Student: The target is a Type I restriction modification DNA specificity domain-containing protein from the Terrabacteria group, and the binder is a 67-residue minibinder. Here are the two sequences I'm starting from.
Target: MAEWKECILSTIIDLIGGGTPKTSNDEYWNGDIPWLSVKDFKDANRYVYKTEKTITKQGLDNSSTKLLQHDDIIISARGTVGEMAMIPFPMAFNQSCYGIRAKENINKTFLFYLVKNSIRELKAITHGSVFDTITKETFSNIEVKVPDERTQEVISSILTNIDDKIDENIKINNNLYAKQLGKYTCL
Starting design: MSKEERIDKKLKKLESIMDKPMKELFEPAKKAKSEDDKDSLIKFQRNAADRLFPKLMKIFEELEKED
How does this design sit on the target?

Tutor: The binder is two helices joined by a loop, and both lie against the target's helices. Everything here, poses and binding outcomes alike, is predicted from computed models of the complex, not measured. On the binder's helix 1, M22 packs on the target's I162 and Y177, and F26 on its I166 and I172. Helix 2 does more. F53 fills a patch made by the target's F110, Y113, L114, N117, I155 and L159, with L56 beside it on I155, I158 and L159. Towards the end of that helix, M57, F60, E61 and E64 gather around the target's W4. Charge helps too: binder R46 pairs with target D167, D50 with K116, and E61 with K145. One awkward spot is binder R51, close to the target's R120, which is also positive.

Student: I'm deciding whether to order the K23→R plus L56→V variant. K23 has no steady target contact, while L56 packs on the target's I155, I158 and L159. Is it predicted to bind better or worse than the baseline?

Tutor: Neither; predicted binding is about the same, so the baseline stays. V56 keeps I155 and L159 but loses I158, and R23 still touches nothing steadily. Valine is smaller but just as greasy, which may be why so little changes.

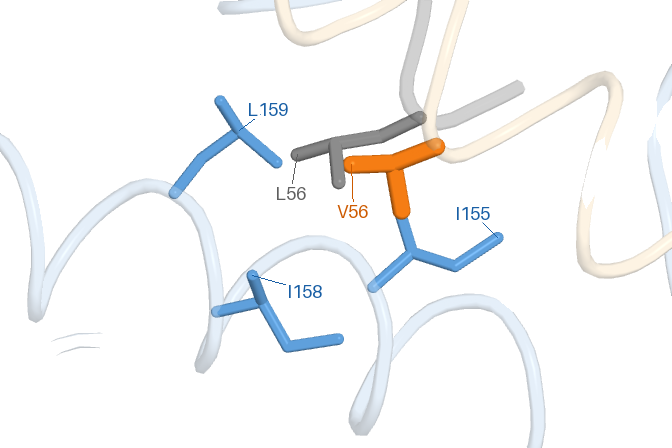
L56→V in close-up, with the old side chain gray, the new one orange and the target's I155, I158 and L159 blue. Throughout, dashed lines are the polar contacts of just the one model drawn; the text follows the consensus of the predictions, so the two can differ.

Student: Next, L11→M with D50→E. L11 packs on the target's L187. D50 pairs with K116, and its backbone hydrogen-bonds to R120. Do these substitutions favour binding or disfavour it?

Tutor: Neither, according to the prediction, and the baseline is unchanged. M11 loses its steady contact, and E50 keeps the K116 salt bridge but not the backbone bond to R120. Glutamate carries the same negative charge as aspartate, so the main attraction probably survives.

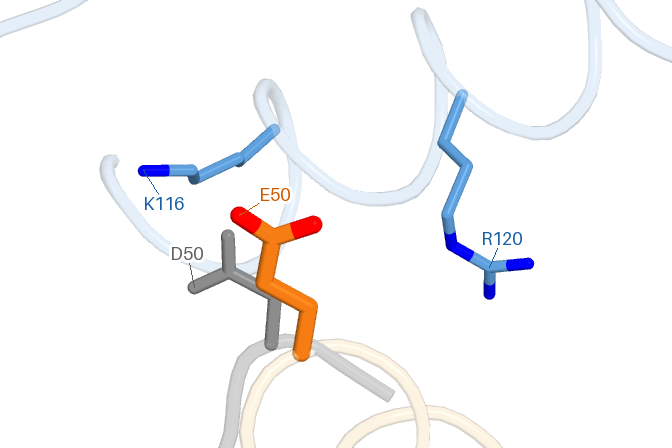
D50→E in close-up, with the target's K116 and R120.

Student: What's the likely effect of K38→I and Q45→V together? K38 has no steady contact, and Q45 packs on the target's I166.

Tutor: Likely a loss in binding, by the prediction, so neither is kept. I38 does pack on the target's Y177, and V45 still reaches I166, but the whole pose shifts. Both substitutions replace polar side chains with greasy ones, and the extra contact evidently doesn't pay for the change. The contacts don't show which one is responsible.

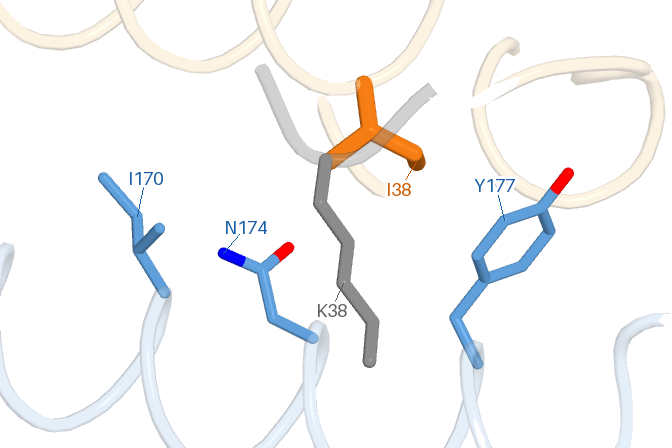
K38→I in close-up, with the target's I170, N174 and Y177.

Student: I'm worried K20→E plus R51→Y might wreck binding. K20 touches nothing steadily, and R51 is the one crowding the target's R120. Should I be?

Tutor: No, the prediction leaves binding about where it was, and the baseline holds. Y51 removes the like-charge clash but makes no steady contact of its own. Meanwhile the pose shifts: A49 gains the target's Y113 and L52 gains I162, while R46 loses N45, D50 loses K116 and P54 loses N117. Those gains and losses may roughly cancel.

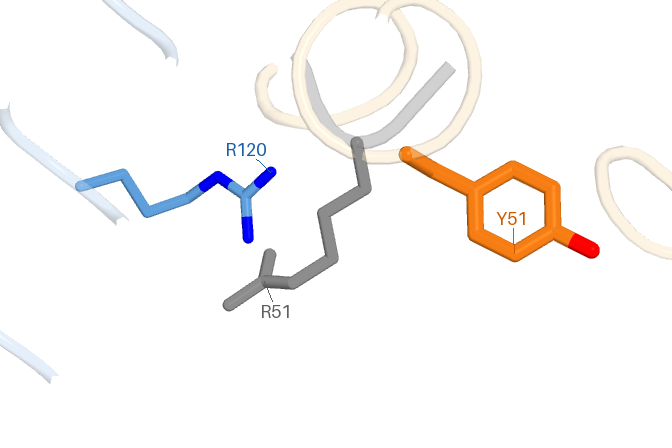
R51→Y in close-up, with the target's R120.

Student: I'm deciding whether to order the A29→I plus F53→L variant. A29 has no steady contact, and F53 covers that broad patch of F110, Y113, L114, N117, I155 and L159. Better or worse than the baseline?

Tutor: Better; binding is predicted to improve by a large margin, so both substitutions join the baseline. L53 touches only the target's Y113, L114 and L159, yet the pose shifts and helix 1 engages more. I29 packs on N169, D8 forms a salt bridge with R150, L11 reaches V154 and L14 reaches I158. The costs are R46's bridge to D167, D50's packing on K116 and M57's contact with P147. Perhaps the smaller leucine lets the helices settle differently, but the pair can't be separated here.

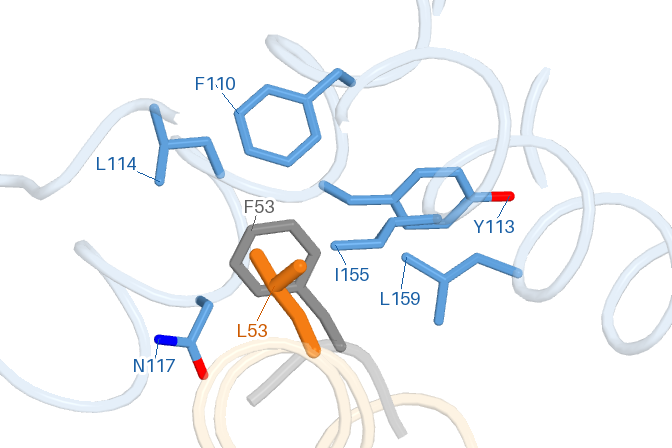
F53→L in close-up, with the target's F110, Y113, L114, N117, I155 and L159.

Student: On the new baseline, does L56→V with M57→I favour binding or disfavour it? L56 packs on the target's I155, I158 and L159, and M57 on W4, F110 and K145.

Tutor: It disfavours it, with a large predicted loss, and the baseline stays. V56 keeps I158 and L159. I57 keeps W4 and picks up N117, but loses F110 and K145. D8 also gives up its bridge to R150, which E4 takes over. L56→V made little difference in the starting design, so suspicion leans towards M57→I, where a stubbier side chain replaces a long, flexible one. The different background keeps that uncertain.

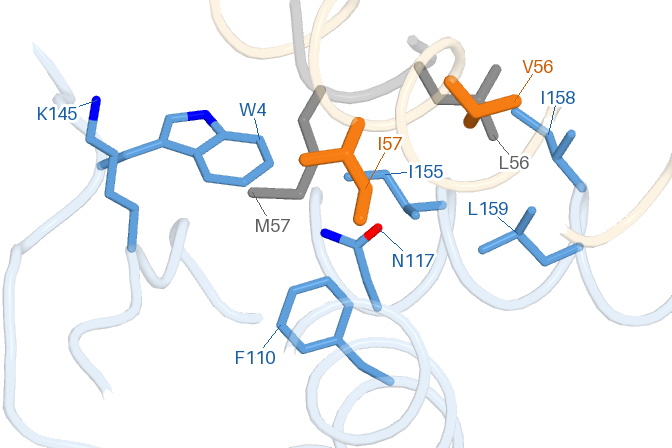
L56→V and M57→I in close-up, with the target's W4, F110, N117, K145, I155, I158 and L159.

Student: What's the likely effect of E35→D and E61→D? E35 packs on the target's Y177 and hydrogen-bonds to Q180, while E61 packs on W4 and pairs with K145.

Tutor: Likely no real change, as predicted, so the baseline keeps both glutamates. The contacts do weaken: D35 only grazes N173, L176, Y177 and Q180, and D61 only grazes W4, without the K145 bridge. Aspartate has the same charge on a shorter arm, which fits the looser contacts. It also suggests that neither polar contact is decisive.

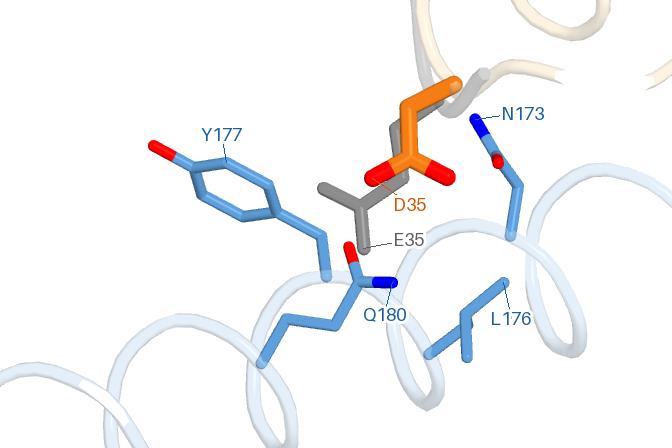
E35→D in close-up, with the target's N173, L176, Y177 and Q180.

Student: I'm worried L53→F plus L56→M might wreck binding. L53 packs on the target's Y113, L114 and L159, and L56 on I155, I158 and L159. Should I be?

Tutor: Yes, binding is predicted to worsen a great deal, and the baseline stays. Oddly, F53 recovers the whole wide patch, including F110, N117 and I155, and M56 keeps all of its contacts. Elsewhere, D8 loses R150 to E4, and F26 loses I162. More contact at position 53 doesn't mean better predicted binding; the bulkier ring may disturb the rest of the fit.

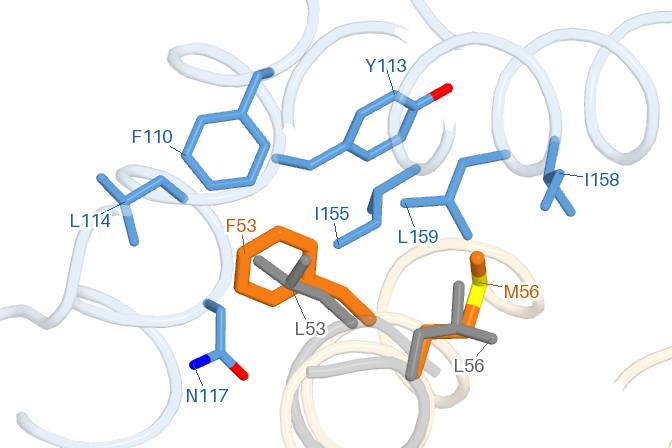
L53→F and L56→M in close-up, with the target's F110, Y113, L114, N117, I155, I158 and L159.

Student: I'm deciding on the K3→R plus F26→R variant. K3 barely meets the target's A2, and F26 packs on I162, K165 and I166. Better or worse than the baseline?

Tutor: Worse; predicted binding drops sharply, and neither is kept. R3 has no steady contact. R26 forms a hydrogen bond to the target's N169 but gives up F26's packing. D8 also loses R150, and L11 loses V154. A charged side chain is a poor replacement for an aromatic one against isoleucines, which probably accounts for much of the drop.

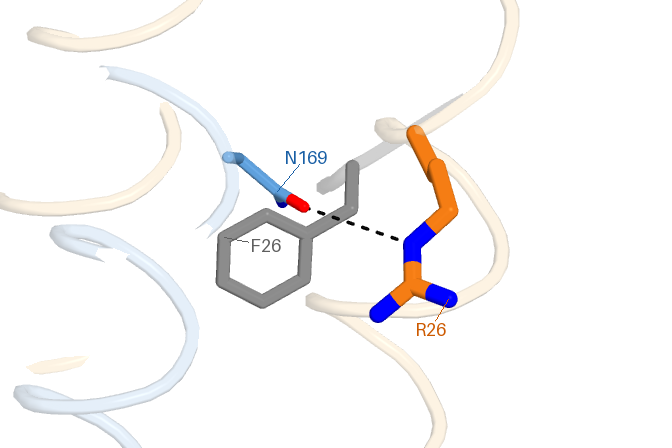
F26→R in close-up, with the old binder laid onto the new pose and the target's N169 shown.

Student: Does E15→D with L53→F favour binding or disfavour it? E15 sits loosely by the target's V154 and I158, and L53 is on Y113, L114 and L159.

Tutor: It disfavours it, by the prediction, so the baseline stays. D15 makes no steady contact. F53 again spreads over F110, Y113, L114, N117, I155 and L159, and again D8's bridge to R150 gives way to one from E4. This is a second loss with phenylalanine at 53, in different company, which strengthens the case for leucine without isolating it.

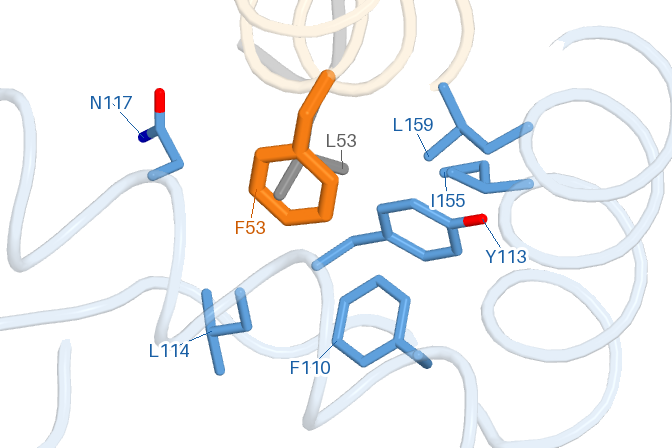
L53→F in close-up, with the target's F110, Y113, L114, N117, I155 and L159.

Student: What's the likely effect of K38→F and F60→I? K38 barely meets the target's N173 and L176, and F60 packs on W4 and T151.

Tutor: Likely no real change, the prediction says, and the baseline stays. F38 packs on the target's N169, I170 and N173. I60 keeps W4 and swaps T151 for I155. R46 trades its D163 bridge for one to D167, and L53 loses Y113. Position 60 stays greasy throughout, which may be why it tolerates the swap.

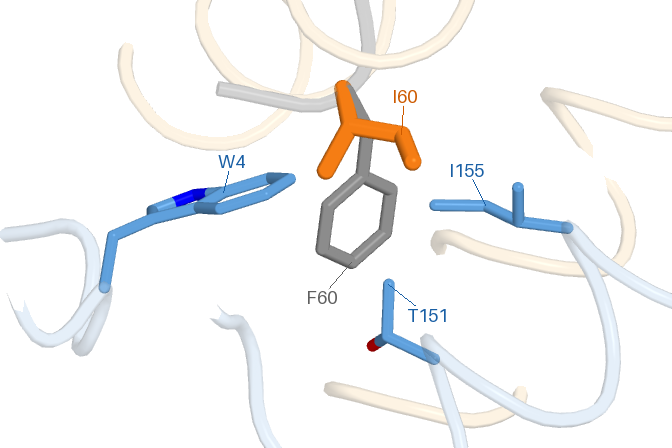
F60→I in close-up, with the target's W4, T151 and I155.

Student: I'm worried I29→M plus E64→N might wreck binding. I29 packs on the target's N169. E64 hydrogen-bonds to W4 but sits close to D148, another negative charge. Should I be?

Tutor: No, it is predicted to enhance binding, and both substitutions enter the baseline. M29 still packs on N169, while N64 only brushes the target's M1 and E3. Asparagine is neutral, so easing the repulsion from D148 may outweigh the lost hydrogen bond, though M29 could equally contribute.

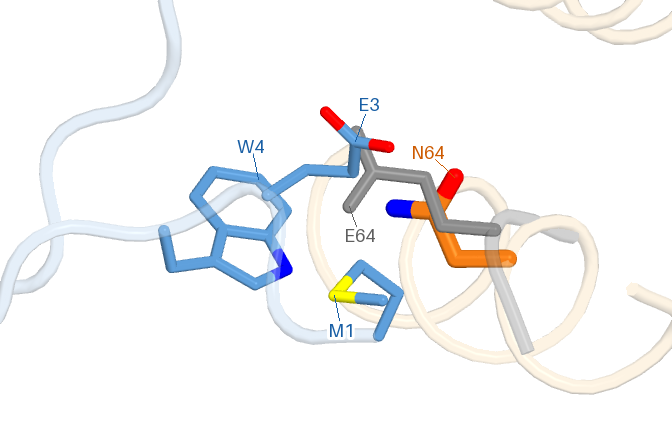
E64→N in close-up, with the target's M1, E3 and W4.

Student: I'm deciding on the F26→W plus K38→L variant. F26 packs on the target's I162, K165 and I166, and K38 on N173. Better or worse than the baseline?

Tutor: Worse; predicted binding drops, and the baseline stays. Both new residues keep the old contacts, so the local picture doesn't explain it. The changes are further off: D8 loses R150, and L11 loses R150 and T151. Tryptophan is larger than phenylalanine and may nudge helix 1 out of place.

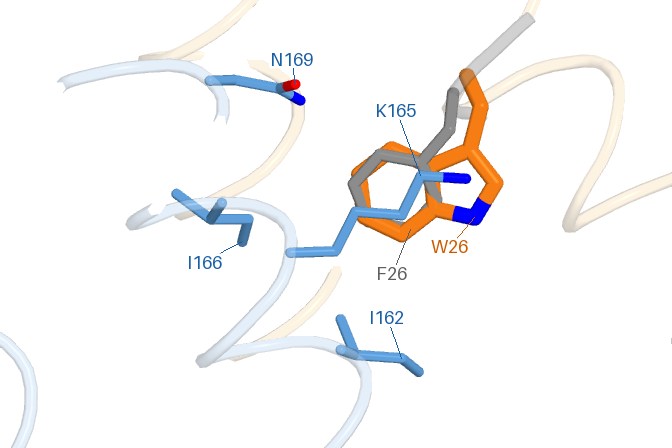
F26→W in close-up, with the target's I162, K165, I166 and N169.

Student: Does M22→I with F60→L favour binding or disfavour it? M22 packs on the target's I162 and K165, and F60 on W4 and T151.

Tutor: It favours it, by the prediction, and both become part of the baseline. I22 keeps I162 but drops K165. L60 keeps W4 and exchanges T151 for I155, and I7 gains D148. Leucine's greasy side chain suits W4 and I155, but the gain can't be assigned to either substitution.

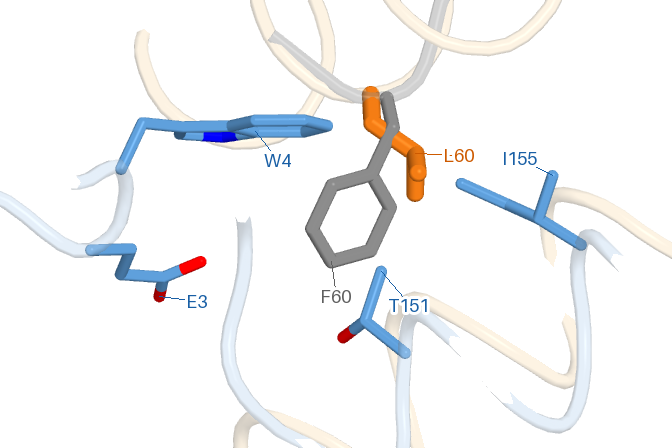
F60→L in close-up, with the target's E3, W4, T151 and I155.

Student: What's the likely effect of Q45→K and R46→T? Q45 packs on the target's I166 and hydrogen-bonds to N169. R46 hydrogen-bonds to N45 and pairs with D163, though it sits near the positive K116.

Tutor: Likely a large loss in binding, as predicted, so the baseline keeps Q45 and R46. K45 holds I166 but loses the N169 bond, and T46 barely meets N45 and K116. The pose shifts, and E35, K38 and D39 all lose contacts. Threonine has no charge to pair with D163, which is probably part of the cost.

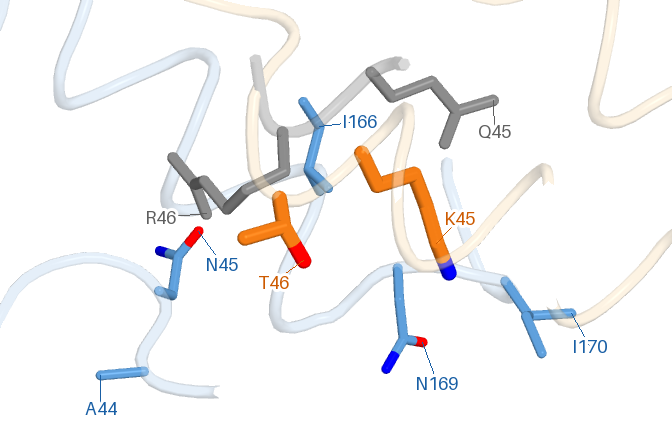
Q45→K and R46→T in close-up, with the old binder laid onto the new pose and the target's A44, N45, I166, N169 and I170 shown.

Student: I'm worried A32→M plus A49→L might wreck binding. A32 is in the loop with no steady contact, and A49 lightly touches the target's I162, D163 and I166. Should I be?

Tutor: Yes, binding is predicted to worsen greatly, and the baseline stays. The model can't settle on how this variant would sit, so there are no new contacts to interpret. A49 lies close to the target, so a larger side chain there may simply not fit, but A32→M can't be ruled out.

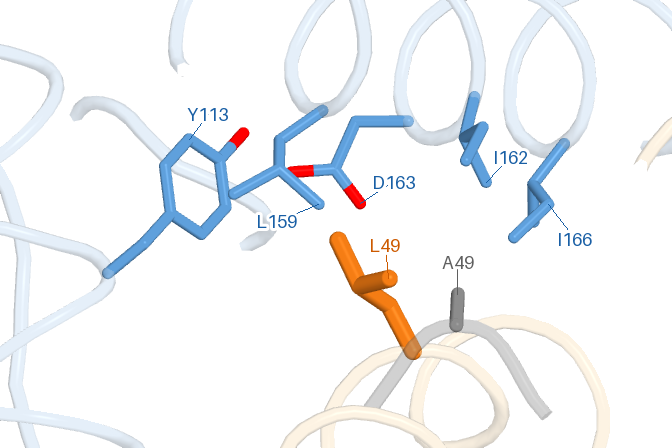
A49→L in close-up, with the target's Y113, L159, I162, D163 and I166.

Student: So which design comes out on top, and what does it carry?

Tutor: The best is the baseline as it now stands, with M22→I, A29→M, F53→L, F60→L and E64→N relative to the start. It is predicted to bind far better than the starting design, with a confidently modelled interface.
Best design: MSKEERIDKKLKKLESIMDKPIKELFEPMKKAKSEDDKDSLIKFQRNAADRLLPKLMKILEELNKED

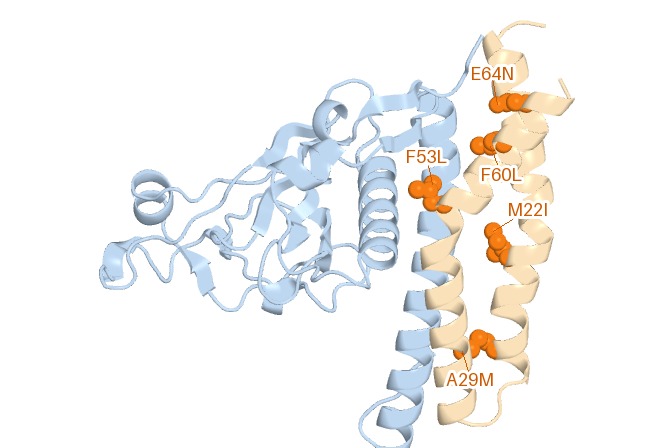
The whole final complex, with the target pale blue, the binder pale orange and the side chains that differ from the start as orange spheres.

Student: What does this target want from a binder, then?

Tutor: The predictions favor greasy side chains of the right size along both helices. On helix 1, keep phenylalanine at 26 against the target's I162, K165 and I166; arginine and tryptophan both arrive with losses. On helix 2, they favor leucine at 53, since both returns to phenylalanine fare worse despite touching more. Keep methionine at 57, more tentatively. Position 60 accepts phenylalanine or isoleucine, and leucine arrives with a gain. Position 56 tolerates valine in one background.

Polar contacts matter selectively. Q45 and R46, facing the target's I166, N169, N45 and D163, look worth keeping as they are. D8's bridge to R150 is worth watching, because every variant seen to lose it is predicted to bind worse, though that may be a symptom rather than a cause. By contrast, D50 and E61 each tolerate a switch to the other acid.

As for what to avoid, don't put negative charge beside D148 without good reason, be wary of bulk at 49, and don't expect greasy residues at 38 to help: three were tried, and none brought a gain. Above all, don't judge a substitution by how much it touches. Most of these were tested in pairs, so treat each lesson as a lead to test one substitution at a time.